Q: The target is a DUF4258 domain-containing protein from an unclassified Candidatus Micrarchaeota, and the binder is a nanobody. Residue numbers simply count along each chain.
Target sequence: MSVELTNFVKILKSKERKIAYTKHAPKRAETRSMSLGIFESDIKNETPVAVVEQKCESLGERKFDVYYRQASGLYHRYVIVLNETIRLITLMRISKDLQKNLVRKR
Starting binder sequence: QVQLVQSGGGLVQAGGSLRLSCAASVRTSGNIVLGWYRQAPGKQRELVADIDVLGQPHYADSGKGRFTISRDNAKNTVYLQMNRLKPEDTAVYYCHALVFSRTIEEAWGQGTQVTVSS

Computed backbone of the complex, before any changes:
């Protein structure tokens, strides 16, 4: 069982948190044709398929990459910071053809 | 770095059953989505099913109700039980892993032929 995923779910369930955005996150979502409403729904209503905690220098804050399924072979990655709020830093679409992306990374 | 080794497959009459297995060689068992894709001649590879580390399955429509995916986290092994097989299920079946870390790593098994005869 993934300790990171289990711990993240436990942290989110521990209290209700307001969602906040960095100054440029809404524009970034718009530029990438991604919905902040879907992000909010994913965080509130869905269980991520994977969570990776990032190093965070700020006291009292924890930073995570969280992955939510959107459809067969399609995922959203959200980068968030948790404290008293859930702050969205950035978001991106992971293509439904992940094999193509790995071939390009050679 | 993940390596996937498949077993199972073969020739079966319509209505029959097969079980596919895939063992993953991983250094960590966290954050891995394991699954199965298939590719029939002249068609694009398509998802059949996958399953996350919490055991949450996801099924494509083609095998829904007939196929069951499961995983044994202790062995890092994923299984696909295929029942009531149809000629349309004839394809090469590929084990698939998506590993989430600082980067995203994708791995494929070697493929196994499943042939369903009338």
């Amino acid at each position: 069982m993934s300790v990171e995923l289990t711990n993240f779910v436990k942290i989110l369930k521990s209290k209700e948190r307001k969602i906040a955005y960095t100054k440029h996150a809404p524009k970034r979502a718009e530029t990438r044709s991604m919905s902040l409403g879907i992000f909010e729904s994913d965080i509130k209503n869905e269980t991520p398929v994977a969570v990776v905690e990032q190093k965070c220098e700020s006291l009292g804050e924890r930073k995570f990459d969280v992955y939510y399924r959107q459809a067969s072979g399609l995922y959203h990655r959200y980068v968030i910071v948790l404290n008293e709020t859930i702050r969205l830093i950035t978001l991106m679409r992971i293509s439904k053809d992940l094999q193509k992306n790995l071939v390009r990374k050679r | 770095q993940v390596q996937l080794v498949q077993s199972g497959g073969g020739l079966v009459q319509a209505g029959g059953s097969l079980r596919l297995s895939c063992a993953a060689s991983v250094r960590t068992s966290g954050n891995i989505v394991l699954g199965w894709y298939r590719q029939a001649p002249g068609k694009q590879r398509e998802l059949v099913a996958d399953i996350d580390v919490l055991g949450q399955p996801h099924y494509a429509d083609s095998g829904k109700g007939r196929f069951t995916i499961s995983r044994d986290n202790a062995k890092n092994t994923v299984y696909l039980q295929m029942n009531r097989l149809k000629p349309e299920d004839t394809a090469v079946y590929y084990c698939h892993a998506l590993v989430f870390s600082r980067t995203i790593e994708e791995a494929w098994g070697q493929g196994t032929q499943v042939t369903v005869s009338s």
Structures and outcomes here are all computed, not measured, so experiments could tell a different story. Trial 1 is V53I + F100R, one edit in the binder's CDR2 and one in its CDR3. What happens?

A: Predicted binding is greatly reduced, and the baseline stays as it was. In the baseline, Val53 packs against target Ser2, while Phe100 lies on target Ala50 and Tyr67. With both edits the model finds no reliable placement, so the new contacts can't be read. A likely reason is that Arg100 puts a charge where an aromatic ring had nonpolar and aromatic neighbors, though the pair doesn't isolate it.

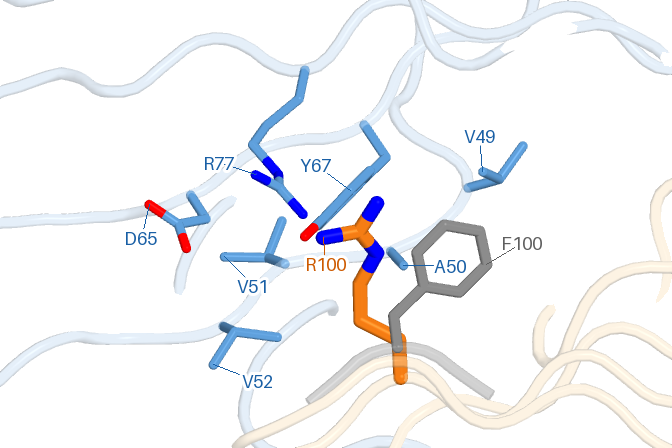
F100R in close-up, with the old side chain gray, the new one orange and target residues including Ala50 and Tyr67 blue. Dashes in these pictures mark polar contacts in a single prediction; only those that persist from model to model count as bonds in the text.

Q: Trial 2 is L54M + E106W. Leu54 is in CDR2 and touches target Met1 and Leu5; Glu106 is in CDR3 and has no steady target contact. How does this pair do?

A: It is predicted to weaken binding, so neither edit is kept. Met54 holds the same two neighbors as Leu54. Trp106 gains contacts with target Gln99, Lys100 and Val103, yet the prediction still falls. The contacts don't explain why; they show only that added contact area need not help.

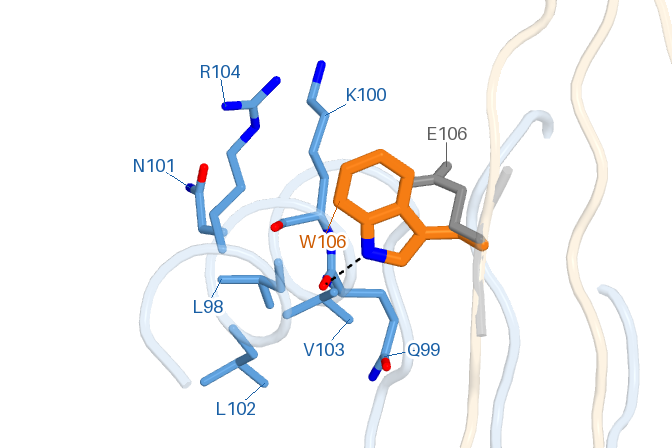
E106W in close-up, with target residues Gln99, Lys100 and Val103 among those drawn.

Q: Trial 3 stays in CDR2 with V53A + L54F, a smaller side chain beside a larger one. What changes?

A: Predicted binding is essentially unchanged, and the baseline is kept. Ala53 has only slight contact with target Ser2 and Leu5. Phe54 gives up Met1 but keeps Leu5 and reaches Val9 and Thr47. Elsewhere, binder His58 loses its hydrogen bond to target Ser72. The larger nonpolar surface of Phe54 may offset those losses.

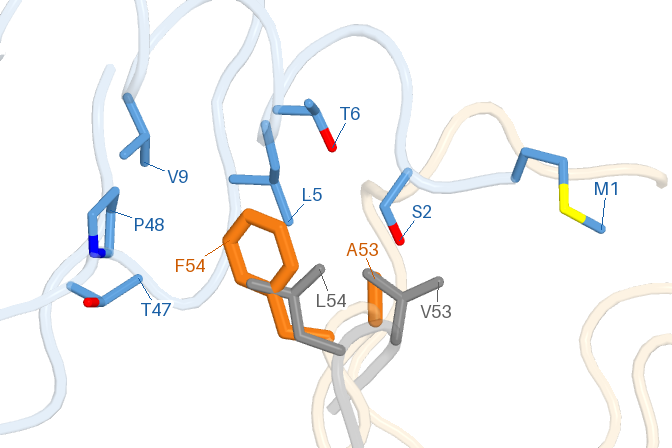
L54F and V53A in close-up, with target residues Leu5, Val9 and Thr47 among those drawn.

Q: Trial 4 is a single edit, N31Q, in CDR1. Asn31 packs on target Ala50, and its side chain hydrogen-bonds to the backbone of target Val51. What does the longer side chain do?

A: Predicted binding is improved, and Gln31 joins the baseline. It keeps both the Ala50 contact and the hydrogen bond to the Val51 backbone, and adds packing on target Met1. Glutamine has the same amide group as asparagine on a longer chain, which probably lets it keep the polar contact while covering more of the target.

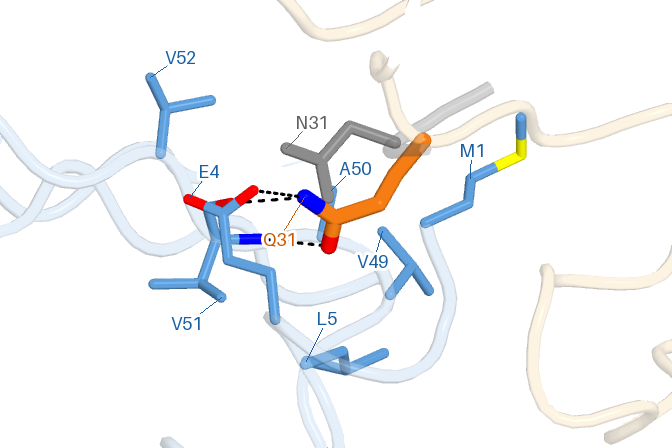
N31Q in close-up, with target residues Met1, Ala50 and Val51 among those drawn.

Q: Trial 5 is G30F + V53I, on the baseline with Gln31. Gly30, in CDR1, only grazes target Met1, and Val53 packs on Ser2. Do larger nonpolar side chains help?

A: No, this pair is predicted to weaken binding by a large margin, and the baseline stands. Phe30 finds no steady target contact. Ile53 keeps Ser2 and adds Met1, but His58 loses its hydrogen bond to Ser72. A bulky nonpolar ring without a partner is a plausible cost, though the contacts don't account for so large a drop.

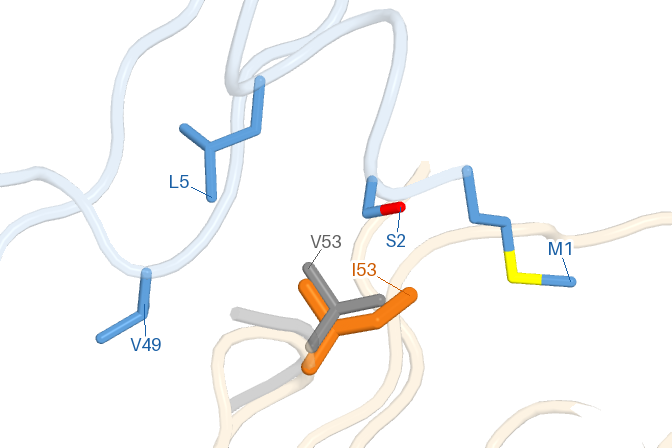
V53I in close-up, with target residues Met1 and Ser2 among those drawn.

Q: Trial 6 is G30W + V53W, which puts tryptophan at the same two positions. What is the result?

A: Binding is again predicted to be much weaker, and both edits are dropped. The model settles on no dependable pose, so the fate of the old contacts with Met1 and Ser2 is unknown. Two side chains this large may simply not fit, but the trial can't say which one does the harm.

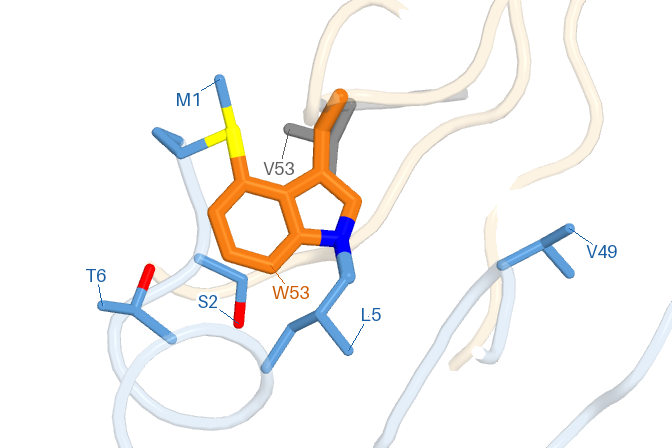
V53W in close-up, with target residues Met1, Ser2 and Leu5 among those drawn.

Q: Trial 7 is Q31H + S101A. Gln31 is the CDR1 residue on Met1, Ala50 and the Val51 backbone; Ser101, in CDR3, only grazes target Val52. What does the prediction say?

A: Predicted binding is reduced, so Gln31 and Ser101 remain. His31 looks well connected: it hydrogen-bonds to target Ser2 and to the Val51 backbone, and packs on Leu5, Ala50 and Val51. Ala101 lightly touches Val52 and Tyr67. However, binder Tyr37 loses its packing on target Lys96. That loss may contribute, but the contacts give no clear explanation.

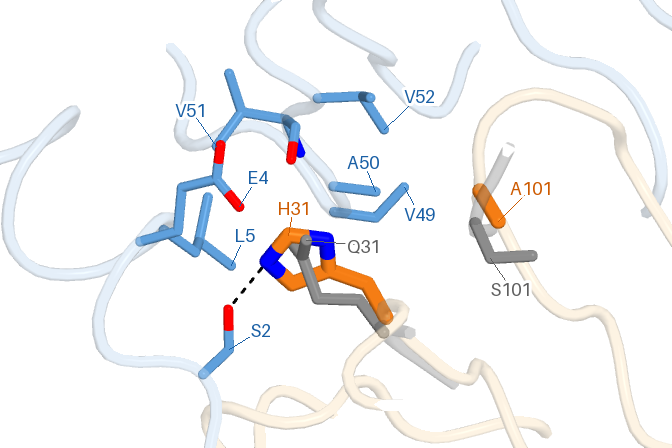
Q31H and S101A in close-up, with target residues Ser2, Leu5, Ala50 and Val51 among those drawn.

Q: Trial 8 is F100L + I104R, both in CDR3. Phe100 packs on target Val49, Ala50 and Tyr67, and Ile104 on Tyr67, Ile94 and Leu98. How do the replacements fare?

A: They are predicted to weaken binding severely, and the baseline is unchanged. No trustworthy pose emerges. Arg104 would bring a charge to a largely nonpolar patch, and Leu100 lacks the aromatic ring of phenylalanine. Either could hurt, and the pair doesn't separate them.

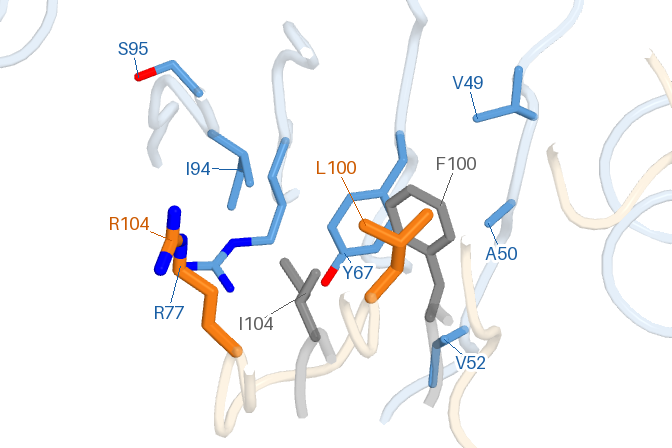
I104R and F100L in close-up, with target residues Ala50, Tyr67 and Ile94 among those drawn.

Q: Trial 9 is H58V + E106D. His58, in CDR2, packs on target Arg69 and hydrogen-bonds to Ser72. Glu106 now packs on Lys96, with the like-charged Asp97 nearby. What follows?

A: Predicted binding is reduced, and neither edit carries forward. Val58 still packs on Arg69 but loses the hydrogen bond to Ser72, and the shorter Asp106 barely reaches Lys96. Binder Leu47 also loses Ser72, while Tyr37 gains a hydrogen bond to Lys96 and Phe100 gains packing on Tyr75. The lost polar contacts probably outweigh those gains.

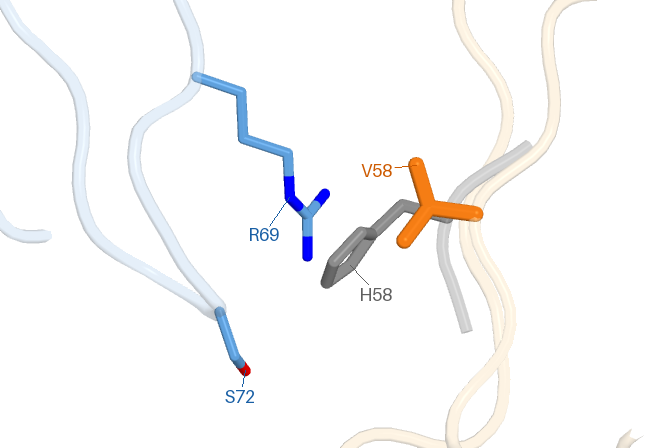
H58V in close-up, with target residues Arg69 and Ser72 drawn.

Q: Trial 10 is Q31L + H58Q, changing a CDR1 and a CDR2 contact together. Does the interface tolerate it?

A: Apparently not: predicted binding drops sharply, and the baseline stays. The model gives no reliable pose. Leu31 is similar in size to glutamine, but its side chain can't hydrogen-bond to the Val51 backbone, which is a likely weakness. How much Gln58 adds to the loss is unresolved.

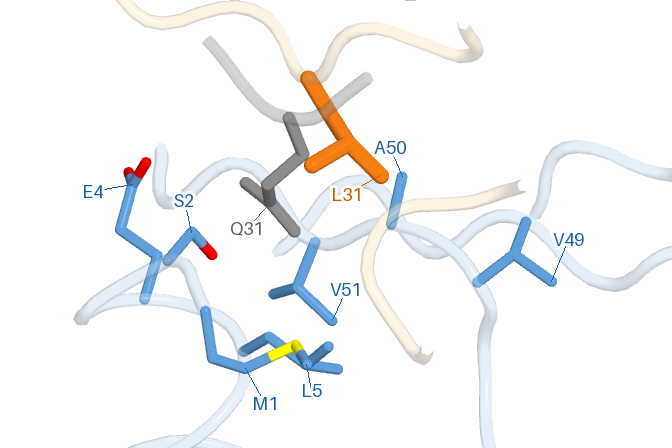
Q31L in close-up, with target residues Met1, Ala50 and Val51 among those drawn.

Q: Trial 11 is F100P + S101P, two neighboring prolines in CDR3. What do they do?

A: They are predicted to weaken binding greatly, so Phe100 and Ser101 stay. No confident placement results. Proline lacks the aromatic ring that Phe100 lays on Val49, Ala50 and Tyr67, which may be part of the problem; the double edit leaves the share of each proline unknown.

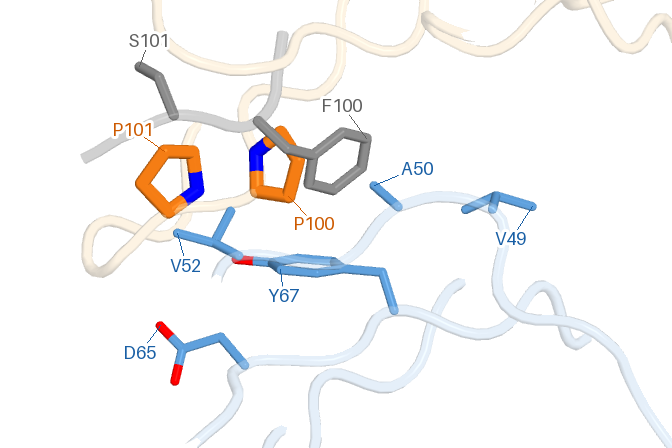
F100P and S101P in close-up, with target residues Val49, Ala50, Val52 and Tyr67 among those drawn.

Q: Trial 12 is T28S + Q31N, both in CDR1. Thr28 grazes target Met1, and the second edit restores the starting asparagine. Where does that leave the design?

A: Predicted binding is reduced, and Gln31 is retained. Asn31 keeps Ala50 and the hydrogen bond to the Val51 backbone but loses Met1, and Ser28 has no steady target contact. The shorter side chains probably cover less of the target near Met1. This agrees with trial 4, where N31Q was tested alone.

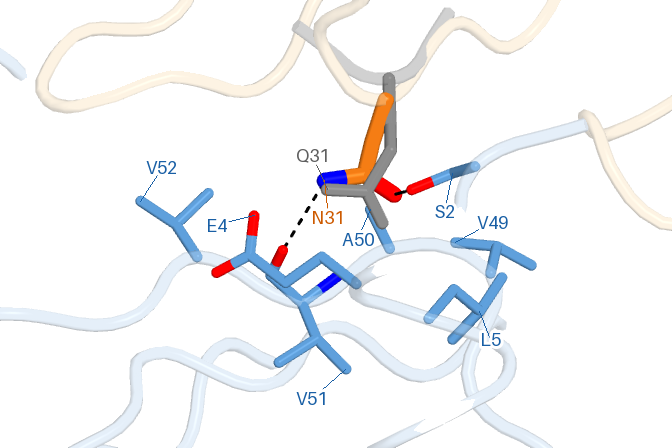
Q31N in close-up, with target residues Ala50 and Val51 among those drawn.

Q: Trial 13 is T103R + E105I, in CDR3. Neither residue has a steady target contact. Can such edits matter?

A: The pair is predicted to strengthen binding, and both edits enter the baseline. Yet neither Arg103 nor Ile105 gains a steady contact with the target. The contacts therefore don't explain the improvement, and the credit can't be divided.

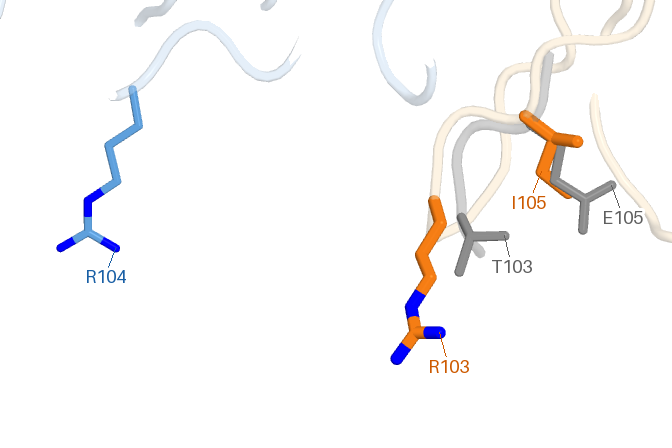
E105I and T103R in close-up, with target residue Arg104 drawn.

Q: Trial 14 is D50S + L98E. Asp50, in CDR2, forms a salt bridge with target Arg69, and Leu98, in CDR3, packs on Tyr75. What happens when both change?

A: Predicted binding is greatly reduced, and the baseline holds. The model offers no dependable pose. Ser50 has no charge to pair with Arg69, and Glu98 replaces a nonpolar side chain with a charged one. Losing the salt bridge is a reasonable suspect, but the trial doesn't isolate it.

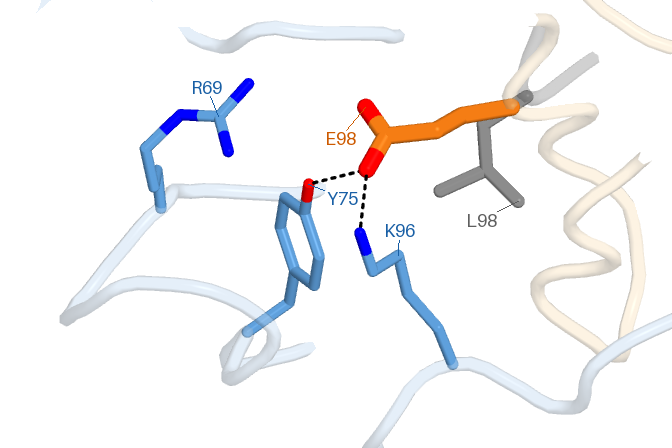
L98E in close-up, with target residues Arg69, Tyr75 and Lys96 drawn.

Q: Trial 15 is Q31N + H58Y, on the baseline that now includes Arg103 and Ile105. Does tyrosine suit position 58?

A: Not in this pairing: binding is predicted to be far weaker, and both edits are rejected. Asn31 hydrogen-bonds to Ser2 and the Val51 backbone and packs on Ala50. Tyr58 packs on Arg69 and Ser72 but lacks the hydrogen bond His58 made to Ser72. Val53 gains Met1, while Phe100 loses Val49. These modest shifts don't explain the size of the drop.

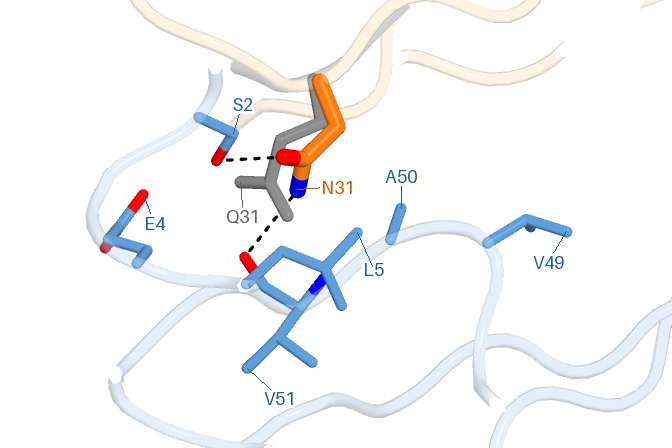
Q31N in close-up, with target residues Ser2, Ala50 and Val51 among those drawn.

Q: Trial 16 is D52S + P57A, both in CDR2. Asp52 packs on target Val49; Pro57 has no steady target contact. What is the outcome?

A: Predicted binding is improved, and both edits are carried forward. Ser52 still packs on Val49, Ala57 remains without a steady contact, and Gln31 gains packing on Leu5. An uncharged serine may suit nonpolar Val49 better than aspartate does, but the contribution of P57A is unknown.

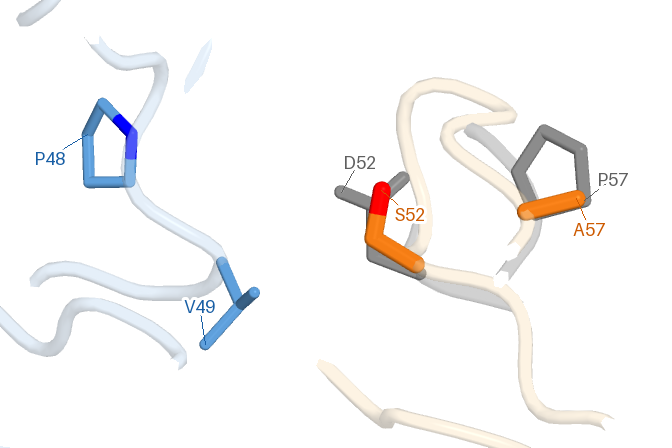
D52S and P57A in close-up, with target residues Pro48 and Val49 drawn.

Q: Which design is best overall?

A: It is the one carrying N31Q, T103R + E105I and D52S + P57A, with predicted binding much improved over the start.
Final binder sequence: QVQLVQSGGGLVQAGGSLRLSCAASVRTSGQIVLGWYRQAPGKQRELVADISVLGQAHYADSGKGRFTISRDNAKNTVYLQMNRLKPEDTAVYYCHALVFSRRIIEAWGQGTQVTVSS

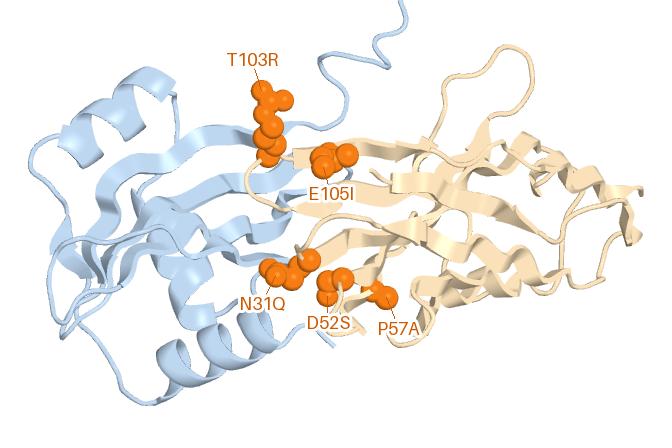
The whole final complex, with the target pale blue, the binder pale orange and the side chains that differ from the start shown as orange spheres.

Q: What does this target want from a binder?

A: The predictions favor a nonpolar core with polar contacts around it. In CDR3, Phe100 covers Val49, Ala50, Tyr67 and Tyr75, Ile104 packs on Tyr67 and Ile94, and Leu98 packs on Tyr75. Arginine, leucine and proline at 100 all appear in pairs that lose heavily, so keeping the aromatic ring is the safer choice. Charge at 98 or 104 also looks risky, though neither was tested alone.

At 31, the predictions favor a side chain long enough to reach past Ala50 and able to hydrogen-bond to the Val51 backbone. Glutamine beats asparagine in the one clean test; histidine and leucine appear only in losing pairs. Asp50 merits keeping for its salt bridge with Arg69, as does His58 for its packing there, with the caveat that their replacements were always paired. Glu106 can pair with Lys96, and neither tryptophan nor aspartate there came with a gain.

In CDR2, small, uncharged Ser52 is compatible with Val49, and Leu54 suits the nonpolar surface at Leu5, where phenylalanine may also serve. Bulk at 30 and 53 together is best avoided. Finally, the gain with Arg103 and Ile105 is a reminder that some predicted improvements have no visible cause at the interface.